# Changing a nanobody against an acyl carrier protein

The target was an acyl carrier protein from Actinomycetes. Its binding site was a largely hydrophobic helical surface, bordered by loops and several acidic side chains.

Target sequence: MRTTSKSAMDGVIDFLRQRSPAVDGTDWSQDLIDMRILDSLAFVEFMFLLEELSGAQIDPQMIDVENFRTLERIDRAFFGGKGT

Starting nanobody sequence: QVQLQESGGGLVQAGGSLRLSCAASGTINGLNIMGWYRQAPGKERELVASIVVVGIADYADSVKGRFTISRDNAKNTVYLQMNSLKPEDTAVYYCAVRLFSRRRPGERYDYWGQGTQVTVSS

All structures and binding outcomes described here were computed predictions, and none was observed in an experiment. Residues are numbered sequentially along each chain, without an antibody numbering scheme.

The binder initially used all three of its binding loops. L31 and I33 in CDR1 lay against target V44 and its neighbors, CDR2 reached target S40, F43 and P60, and F100 and R102 in CDR3 met target F48. Each mutant was made from the running best, at first the starting design, and compared with it.

## I to V at position 51

After I to V at position 51 in CDR2, the interface was predicted to be about as stable as before. Either side chain only grazed target S40, so the lost methyl group probably contributed little. The change was not kept.

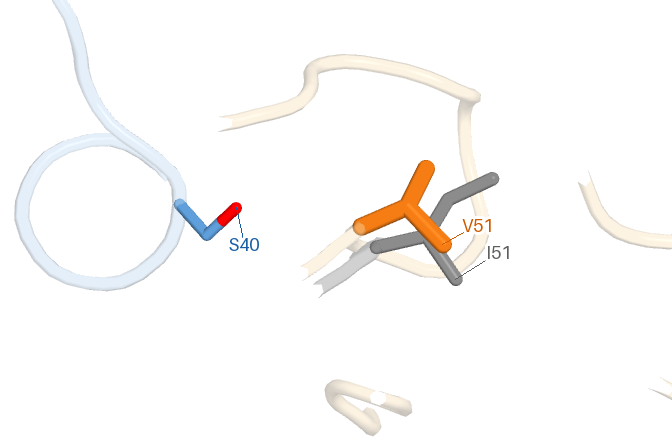
I to V at position 51 beside target S40, with the old side chain gray, the new one orange and target residues blue. These views use one predicted model apiece and draw its polar contacts as dashes; the description keeps to bonds found in a majority of the models.

## D to K at position 58

The mutant with D to K at position 58 in CDR2 was predicted to associate far less readily than the running best. Aspartate had rested against target D39 and hydrogen-bonded to the backbone and side chain of target S40. Lysine's longer, positive side chain cannot accept hydrogen bonds and may have fitted poorly, but the mutant could not be placed reliably enough to tell.

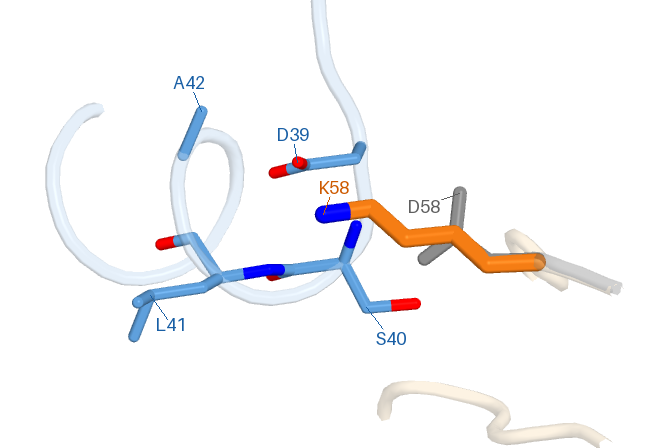
D to K at position 58, laid onto the earlier design's pose beside target D39, S40, L41 and A42.

## L to I at position 31

Once L to I at position 31 was introduced in CDR1, the predicted interaction strengthened. Isoleucine kept leucine's contacts with target V44, M47 and F48 but gave up P60.

CDR2 also adjusted. Binder V54 exchanged target P60 for M47 and F68, binder I56 gained target I33 but lost its backbone hydrogen bond to target S40, and binder V52 left target F43. Branching nearer the backbone may have let the neighboring loop settle more favorably. This mutant became the running best.

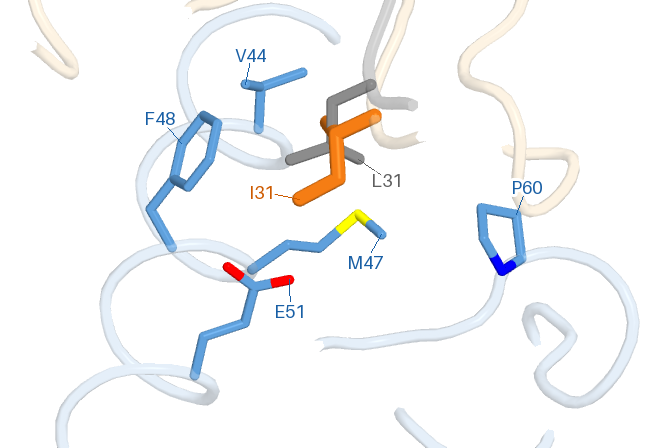
L to I at position 31 among target V44, M47, F48, E51 and P60.

## R to Y at position 102

R to Y at position 102 in CDR3 was predicted to disfavor complex formation. Arginine had lain against target F48 and Q57, formed a salt bridge with target E51 and donated a hydrogen bond to the backbone of target I58. Tyrosine touched E51 and Q57 but made neither polar bond, which probably explained the loss. At target S40, a backbone hydrogen bond from binder I56 returned while the bond from binder S50 disappeared.

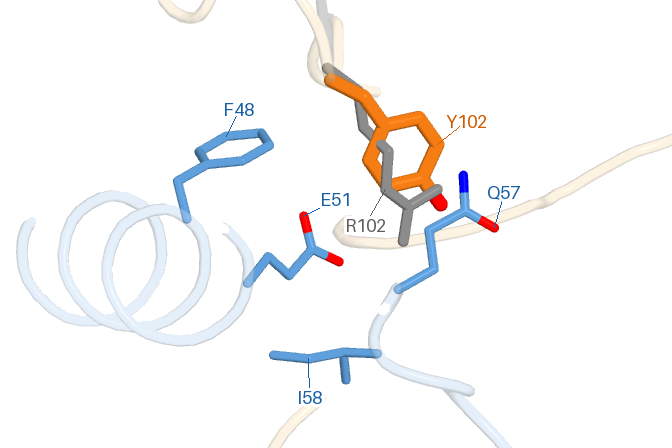
R to Y at position 102 beside target F48, E51, Q57 and I58.

## V to I at position 53

V to I at position 53 in CDR2 gave a binder predicted to be about as tight as the running best. The larger side chain kept target P60 and added target I63, but binder V54 lost target M47 and binder I56 lost target I33. Gains and losses may have cancelled, and valine stayed.

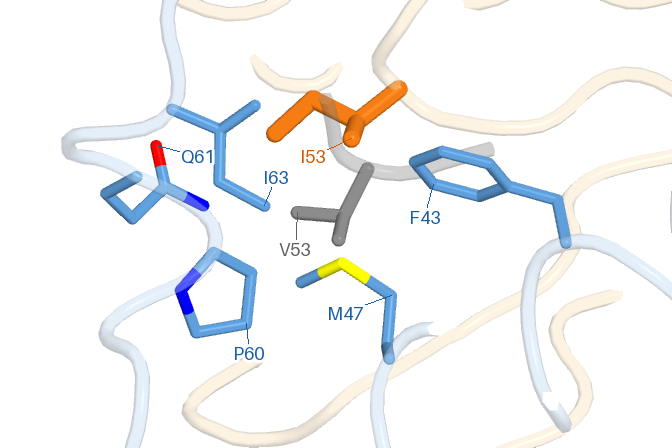
V to I at position 53 near target F43, M47, P60 and I63.

## F to T at position 100

The modelled interface was less stable after F to T at position 100 in CDR3. The aromatic ring had spanned target L41, V44 and F48, whereas threonine reached only F48. Binder R102 also lost its hold on target Q57 and I58, although binder I56 regained its backbone bond to target S40. A small, polar side chain apparently covered too little of this hydrophobic patch.

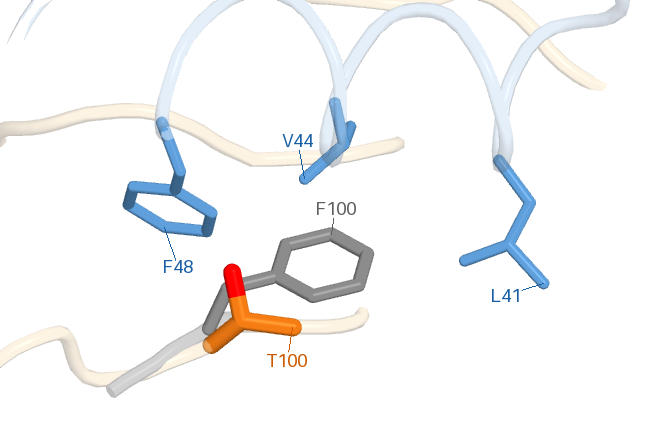
F to T at position 100 facing target L41, V44 and F48.

## D to K at position 58, alongside I31

With I31 now in the binder, the mutant carrying D to K at position 58 was predicted to associate far less readily. Aspartate had still touched target D39 and hydrogen-bonded to target S40, and lysine again left the binding arrangement uncertain. An acidic neighbor on the target was evidently not enough to make lysine suitable.

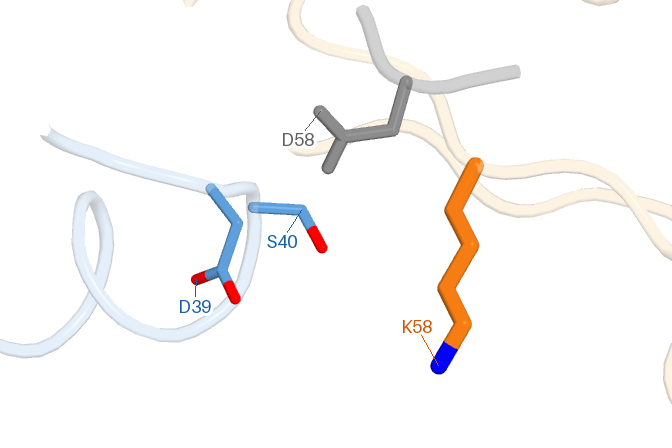
D to K at position 58 beside target D39 and S40.

## A to T at position 57

Once A to T at position 57 was introduced in CDR2, the computed interaction strengthened. Alanine had made no consistent contact, and threonine only brushed target R36. Meanwhile, binder I56 lost target I33 and binder D58 lost its hydrogen bonds to target S40. These contacts did not explain the gain, though they suggested that those bonds were dispensable. The mutant, carrying I31 and T57, became the running best.

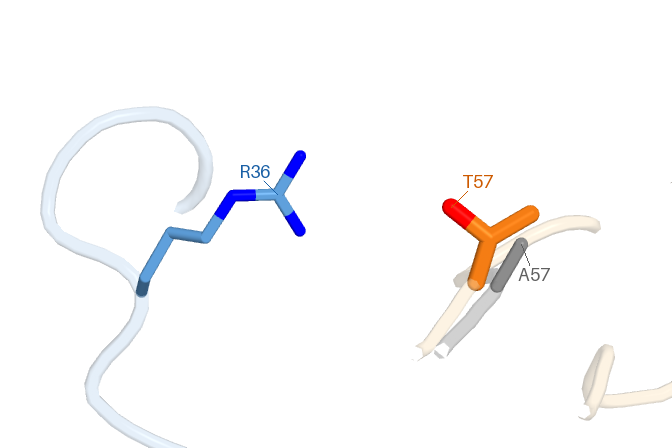
A to T at position 57 near target R36.

## I to F at position 31

I to F at position 31 was predicted to disfavor complex formation strongly. Phenylalanine retained target V44, M47 and F48 and added E51, I58 and P60. Binder V52 also regained target F43, and binder D58 its bonds to target S40.

However, binder V54 lost target M47 and F68, along with its backbone hydrogen bond to target V65. The bulky ring may have displaced CDR2 from its seat, a cost that the extra contacts did not repay.

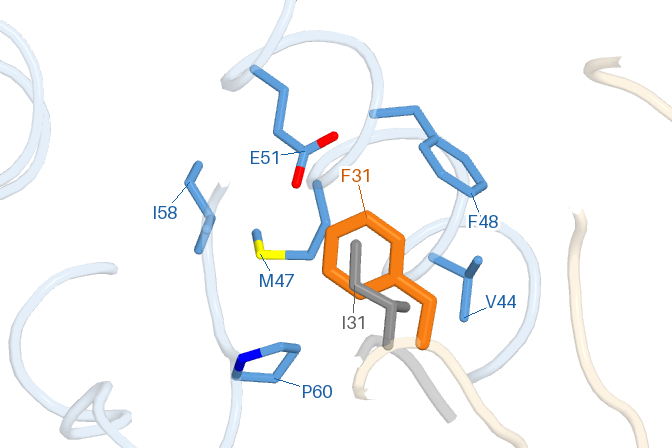
I to F at position 31 among target V44, M47, F48, E51, I58 and P60.

## R to S at position 102

R to S at position 102 gave a binder predicted to be far looser than the running best. Serine only grazed target F48, losing arginine's salt bridge to target E51 and its contacts with target Q57 and I58. The binder shifted, gaining some CDR2 contacts while its I31 left target V44, M47 and F48. Together with the tyrosine mutant, this suggested that arginine's reach and charge anchored this edge of the interface.

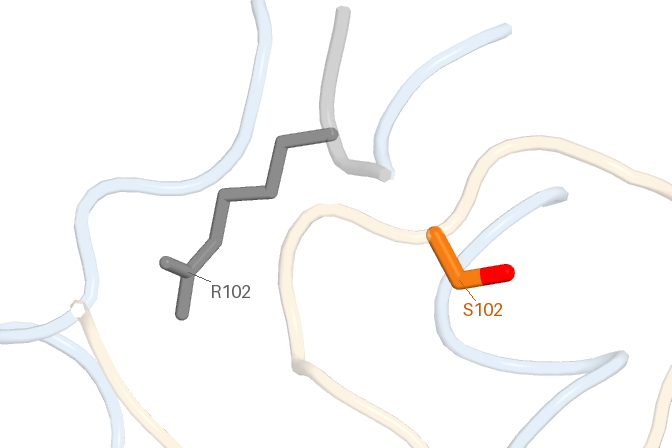
R to S at position 102, with the old binder laid onto the new pose.

## G to T at position 30

After G to T at position 30 in CDR1, the predicted interface was less stable. Both residues made only marginal contact with target P60, so the contacts offered no explanation. Glycine may have permitted a loop conformation less accessible to threonine.

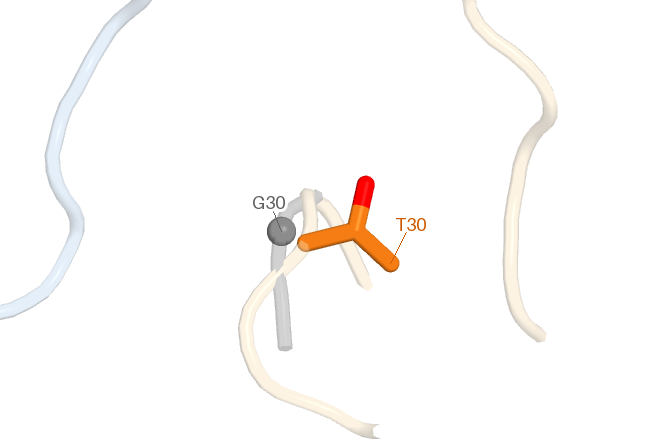
G to T at position 30 in close-up.

## V to Y at position 54

The mutant with V to Y at position 54 in CDR2 was expected to associate far less readily. Valine had nestled among target M47, I63, D64 and F68, with its backbone hydrogen-bonded to that of target V65. No dependable pose emerged with tyrosine, whose ring was plausibly too large for this recess.

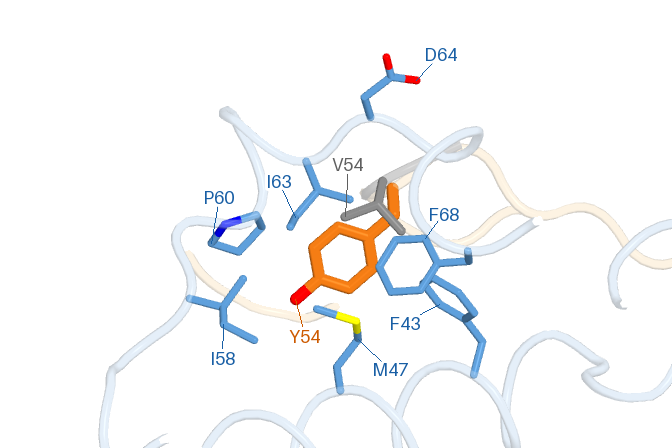
V to Y at position 54 near target F43, M47, I63, D64 and F68.

## I to L at position 31

Once I to L at position 31 restored the starting residue, the predicted interaction weakened greatly. Leucine kept target V44, M47 and F48 and recovered P60, but binder V54 lost target M47 and its backbone bond to target V65. Leucine and phenylalanine thus shared a pattern, suggesting that isoleucine's advantage lay in leaving V54 well seated.

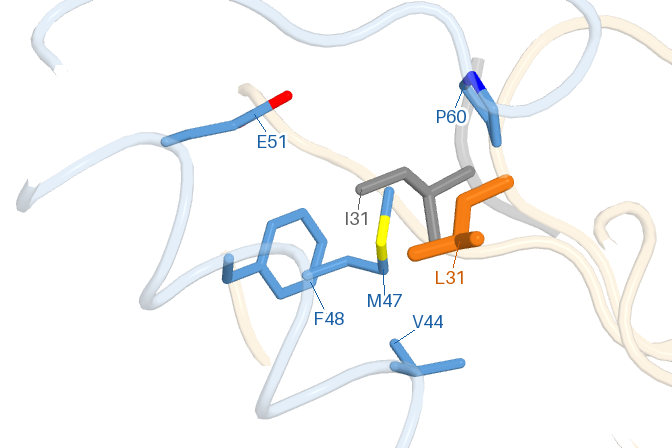
I to L at position 31 among target V44, M47, F48, E51 and P60.

## S to G at position 50

S to G at position 50 in CDR2 was predicted to leave complex formation roughly unaffected. Removing the hydroxyl removed a hydrogen bond to target S40, but binder D58 renewed its bonds to that residue, perhaps in compensation. Serine was retained.

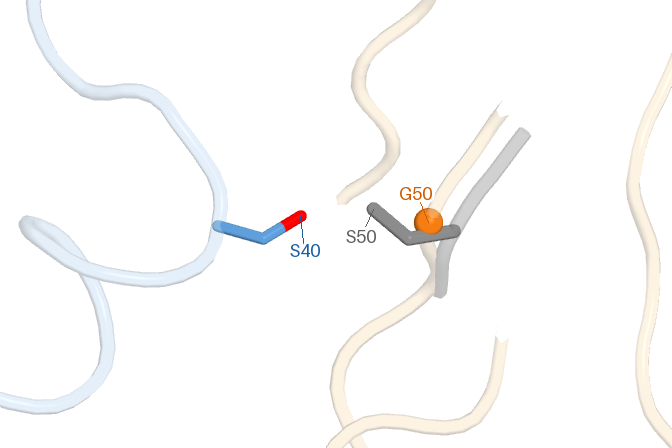
S to G at position 50 beside target S40.

## I to M at position 33

I to M at position 33 in CDR1 gave a binder computed to be far looser than the running best. Methionine kept isoleucine's contacts with target S40 and V44 and extended to L41. The pose shifted, however, adding CDR2 contacts while pulling binder I31 away from target V44, M47 and F48. The longer side chain may have levered CDR1 off the helix.

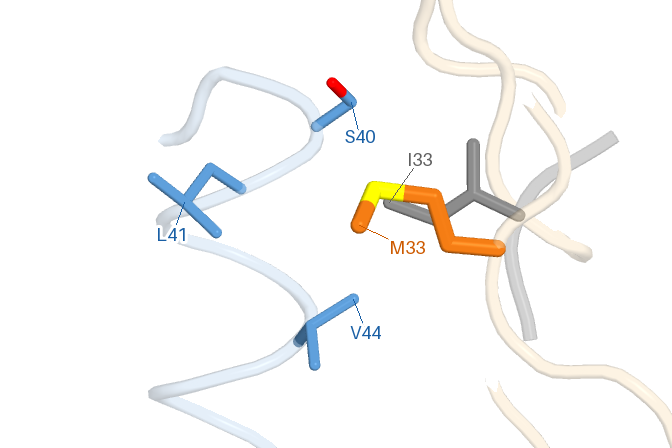
I to M at position 33 facing target S40, L41 and V44.

## I to R at position 33

The modelled interface was less stable after I to R at position 33. In place of isoleucine's contacts with target S40 and V44, arginine formed a salt bridge with target E52 and a hydrogen bond to its backbone, in a different binding pose. A long, charged side chain probably did not fit the original, largely nonpolar setting.

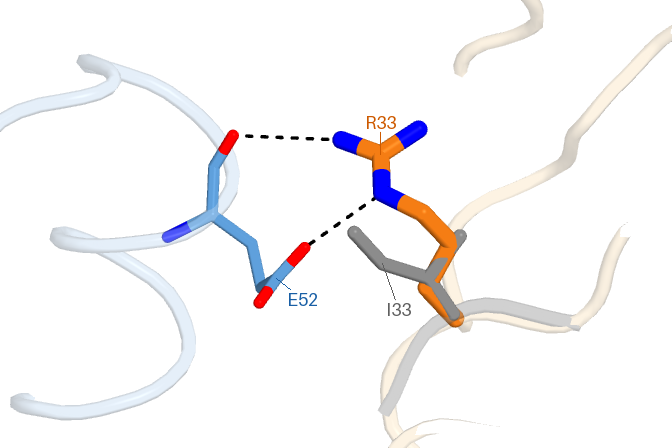
I to R at position 33 near target E52, with the old binder laid onto the new pose.

## I to Y at position 56

The mutant with I to Y at position 56 in CDR2 was predicted to associate far more readily. Tyrosine preserved contact with target F43 and V65, reached target I33 and L38, and hydrogen-bonded to the L38 backbone. Binder V52 also gained target F43 and V44. This part of the site apparently had room for a ring that could cover hydrophobic side chains while offering a hydroxyl to the loop. The mutant became the running best.

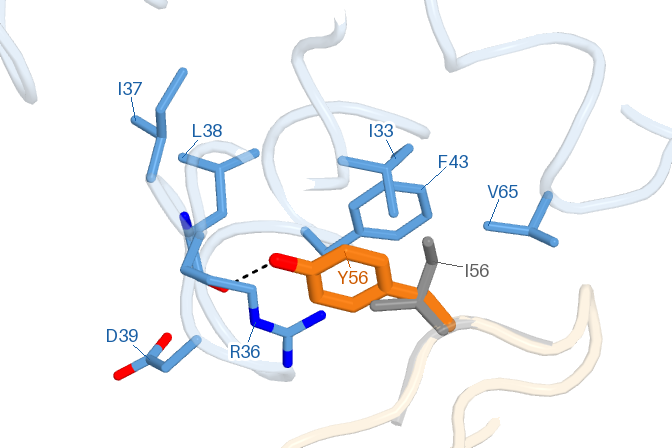
I to Y at position 56 among target I33, L38, F43 and V65.

## I to P at position 33

Once I to P at position 33 was introduced, the predicted interaction weakened greatly. Isoleucine had rested on target S40 and V44, whereas the proline mutant had no trustworthy placement. Proline restricts the backbone and lacks an amide hydrogen, so it may have distorted this end of CDR1.

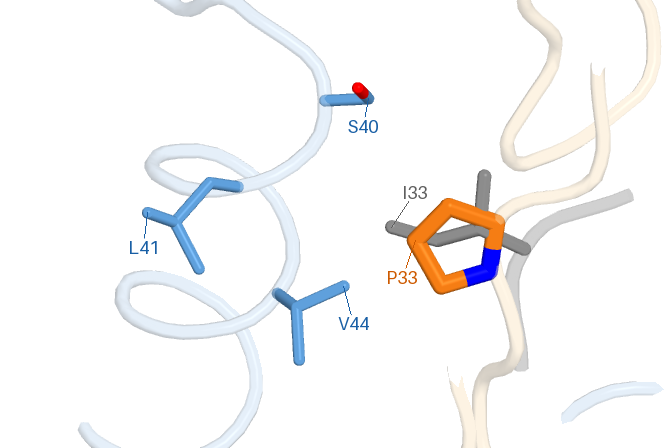
I to P at position 33 near target S40, L41 and V44.

## V to M at position 54

V to M at position 54 was predicted to disfavor complex formation. Methionine kept valine's contacts with target F43, M47, I63, D64 and F68 and the backbone bond to target V65, against which it now also packed. Binder V52, however, lost target F43. As with tyrosine, extra bulk may have crowded the recess, although the flexible methionine cost less.

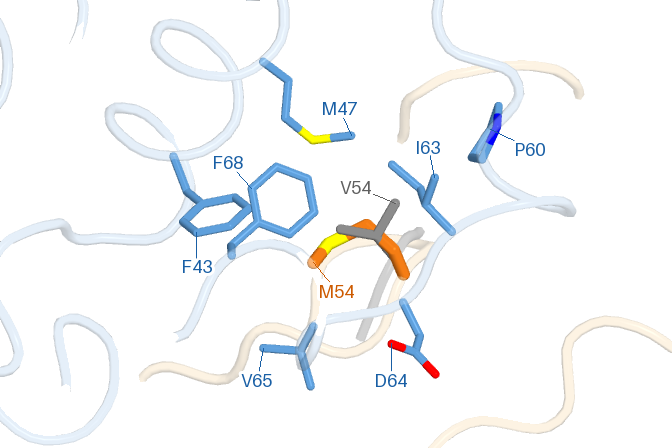
V to M at position 54 among target F43, M47, I63, D64, V65 and F68.

## The resulting design

The overall best design combined L to I at position 31, I to Y at position 56 and A to T at position 57. It was predicted to bind far better than the starting nanobody, with a confidently modelled interface.

Final sequence: QVQLQESGGGLVQAGGSLRLSCAASGTINGINIMGWYRQAPGKERELVASIVVVGYTDYADSVKGRFTISRDNAKNTVYLQMNSLKPEDTAVYYCAVRLFSRRRPGERYDYWGQGTQVTVSS

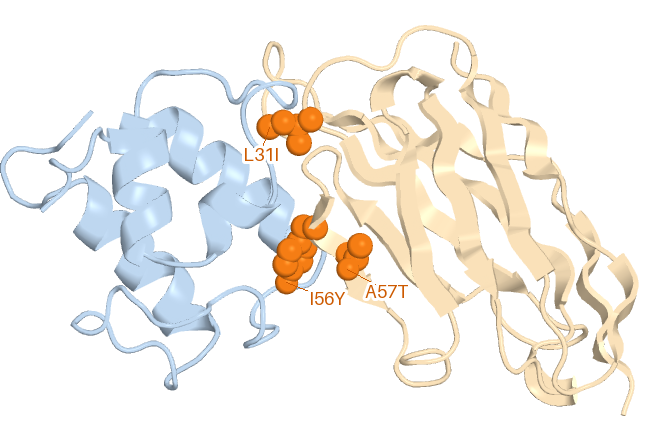
The whole final complex, with the target pale blue, the binder pale orange and the side chains that differ from the start as orange spheres.

## What this target wants from a binder

The predictions favored closely fitted hydrophobic side chains over target F43, V44, M47 and F48. In the binder, these were isoleucine at positions 31 and 33, a compact valine at 54 and an aromatic ring at 100, accompanied by V52. Polar bonds secured the edges: binder R102 engaged target E51 and the I58 backbone, binder V54 paired with the backbone of target V65, and binder Y56 combined aromatic packing with a bond to target L38.

Threonine was favored over alanine at binder position 57, whose backbone bonded to target R36 in the final model, and aspartate was strongly favored over lysine at 58. Binder positions 50, 51 and 53 tolerated the modest changes tried.

The predictions argued against leucine or phenylalanine at binder position 31, longer side chains or proline at 33, added bulk at 54, threonine at 30 or 100, and loss of arginine at 102. Extra contacts at one position tended to help only when the neighboring residues kept their own fit.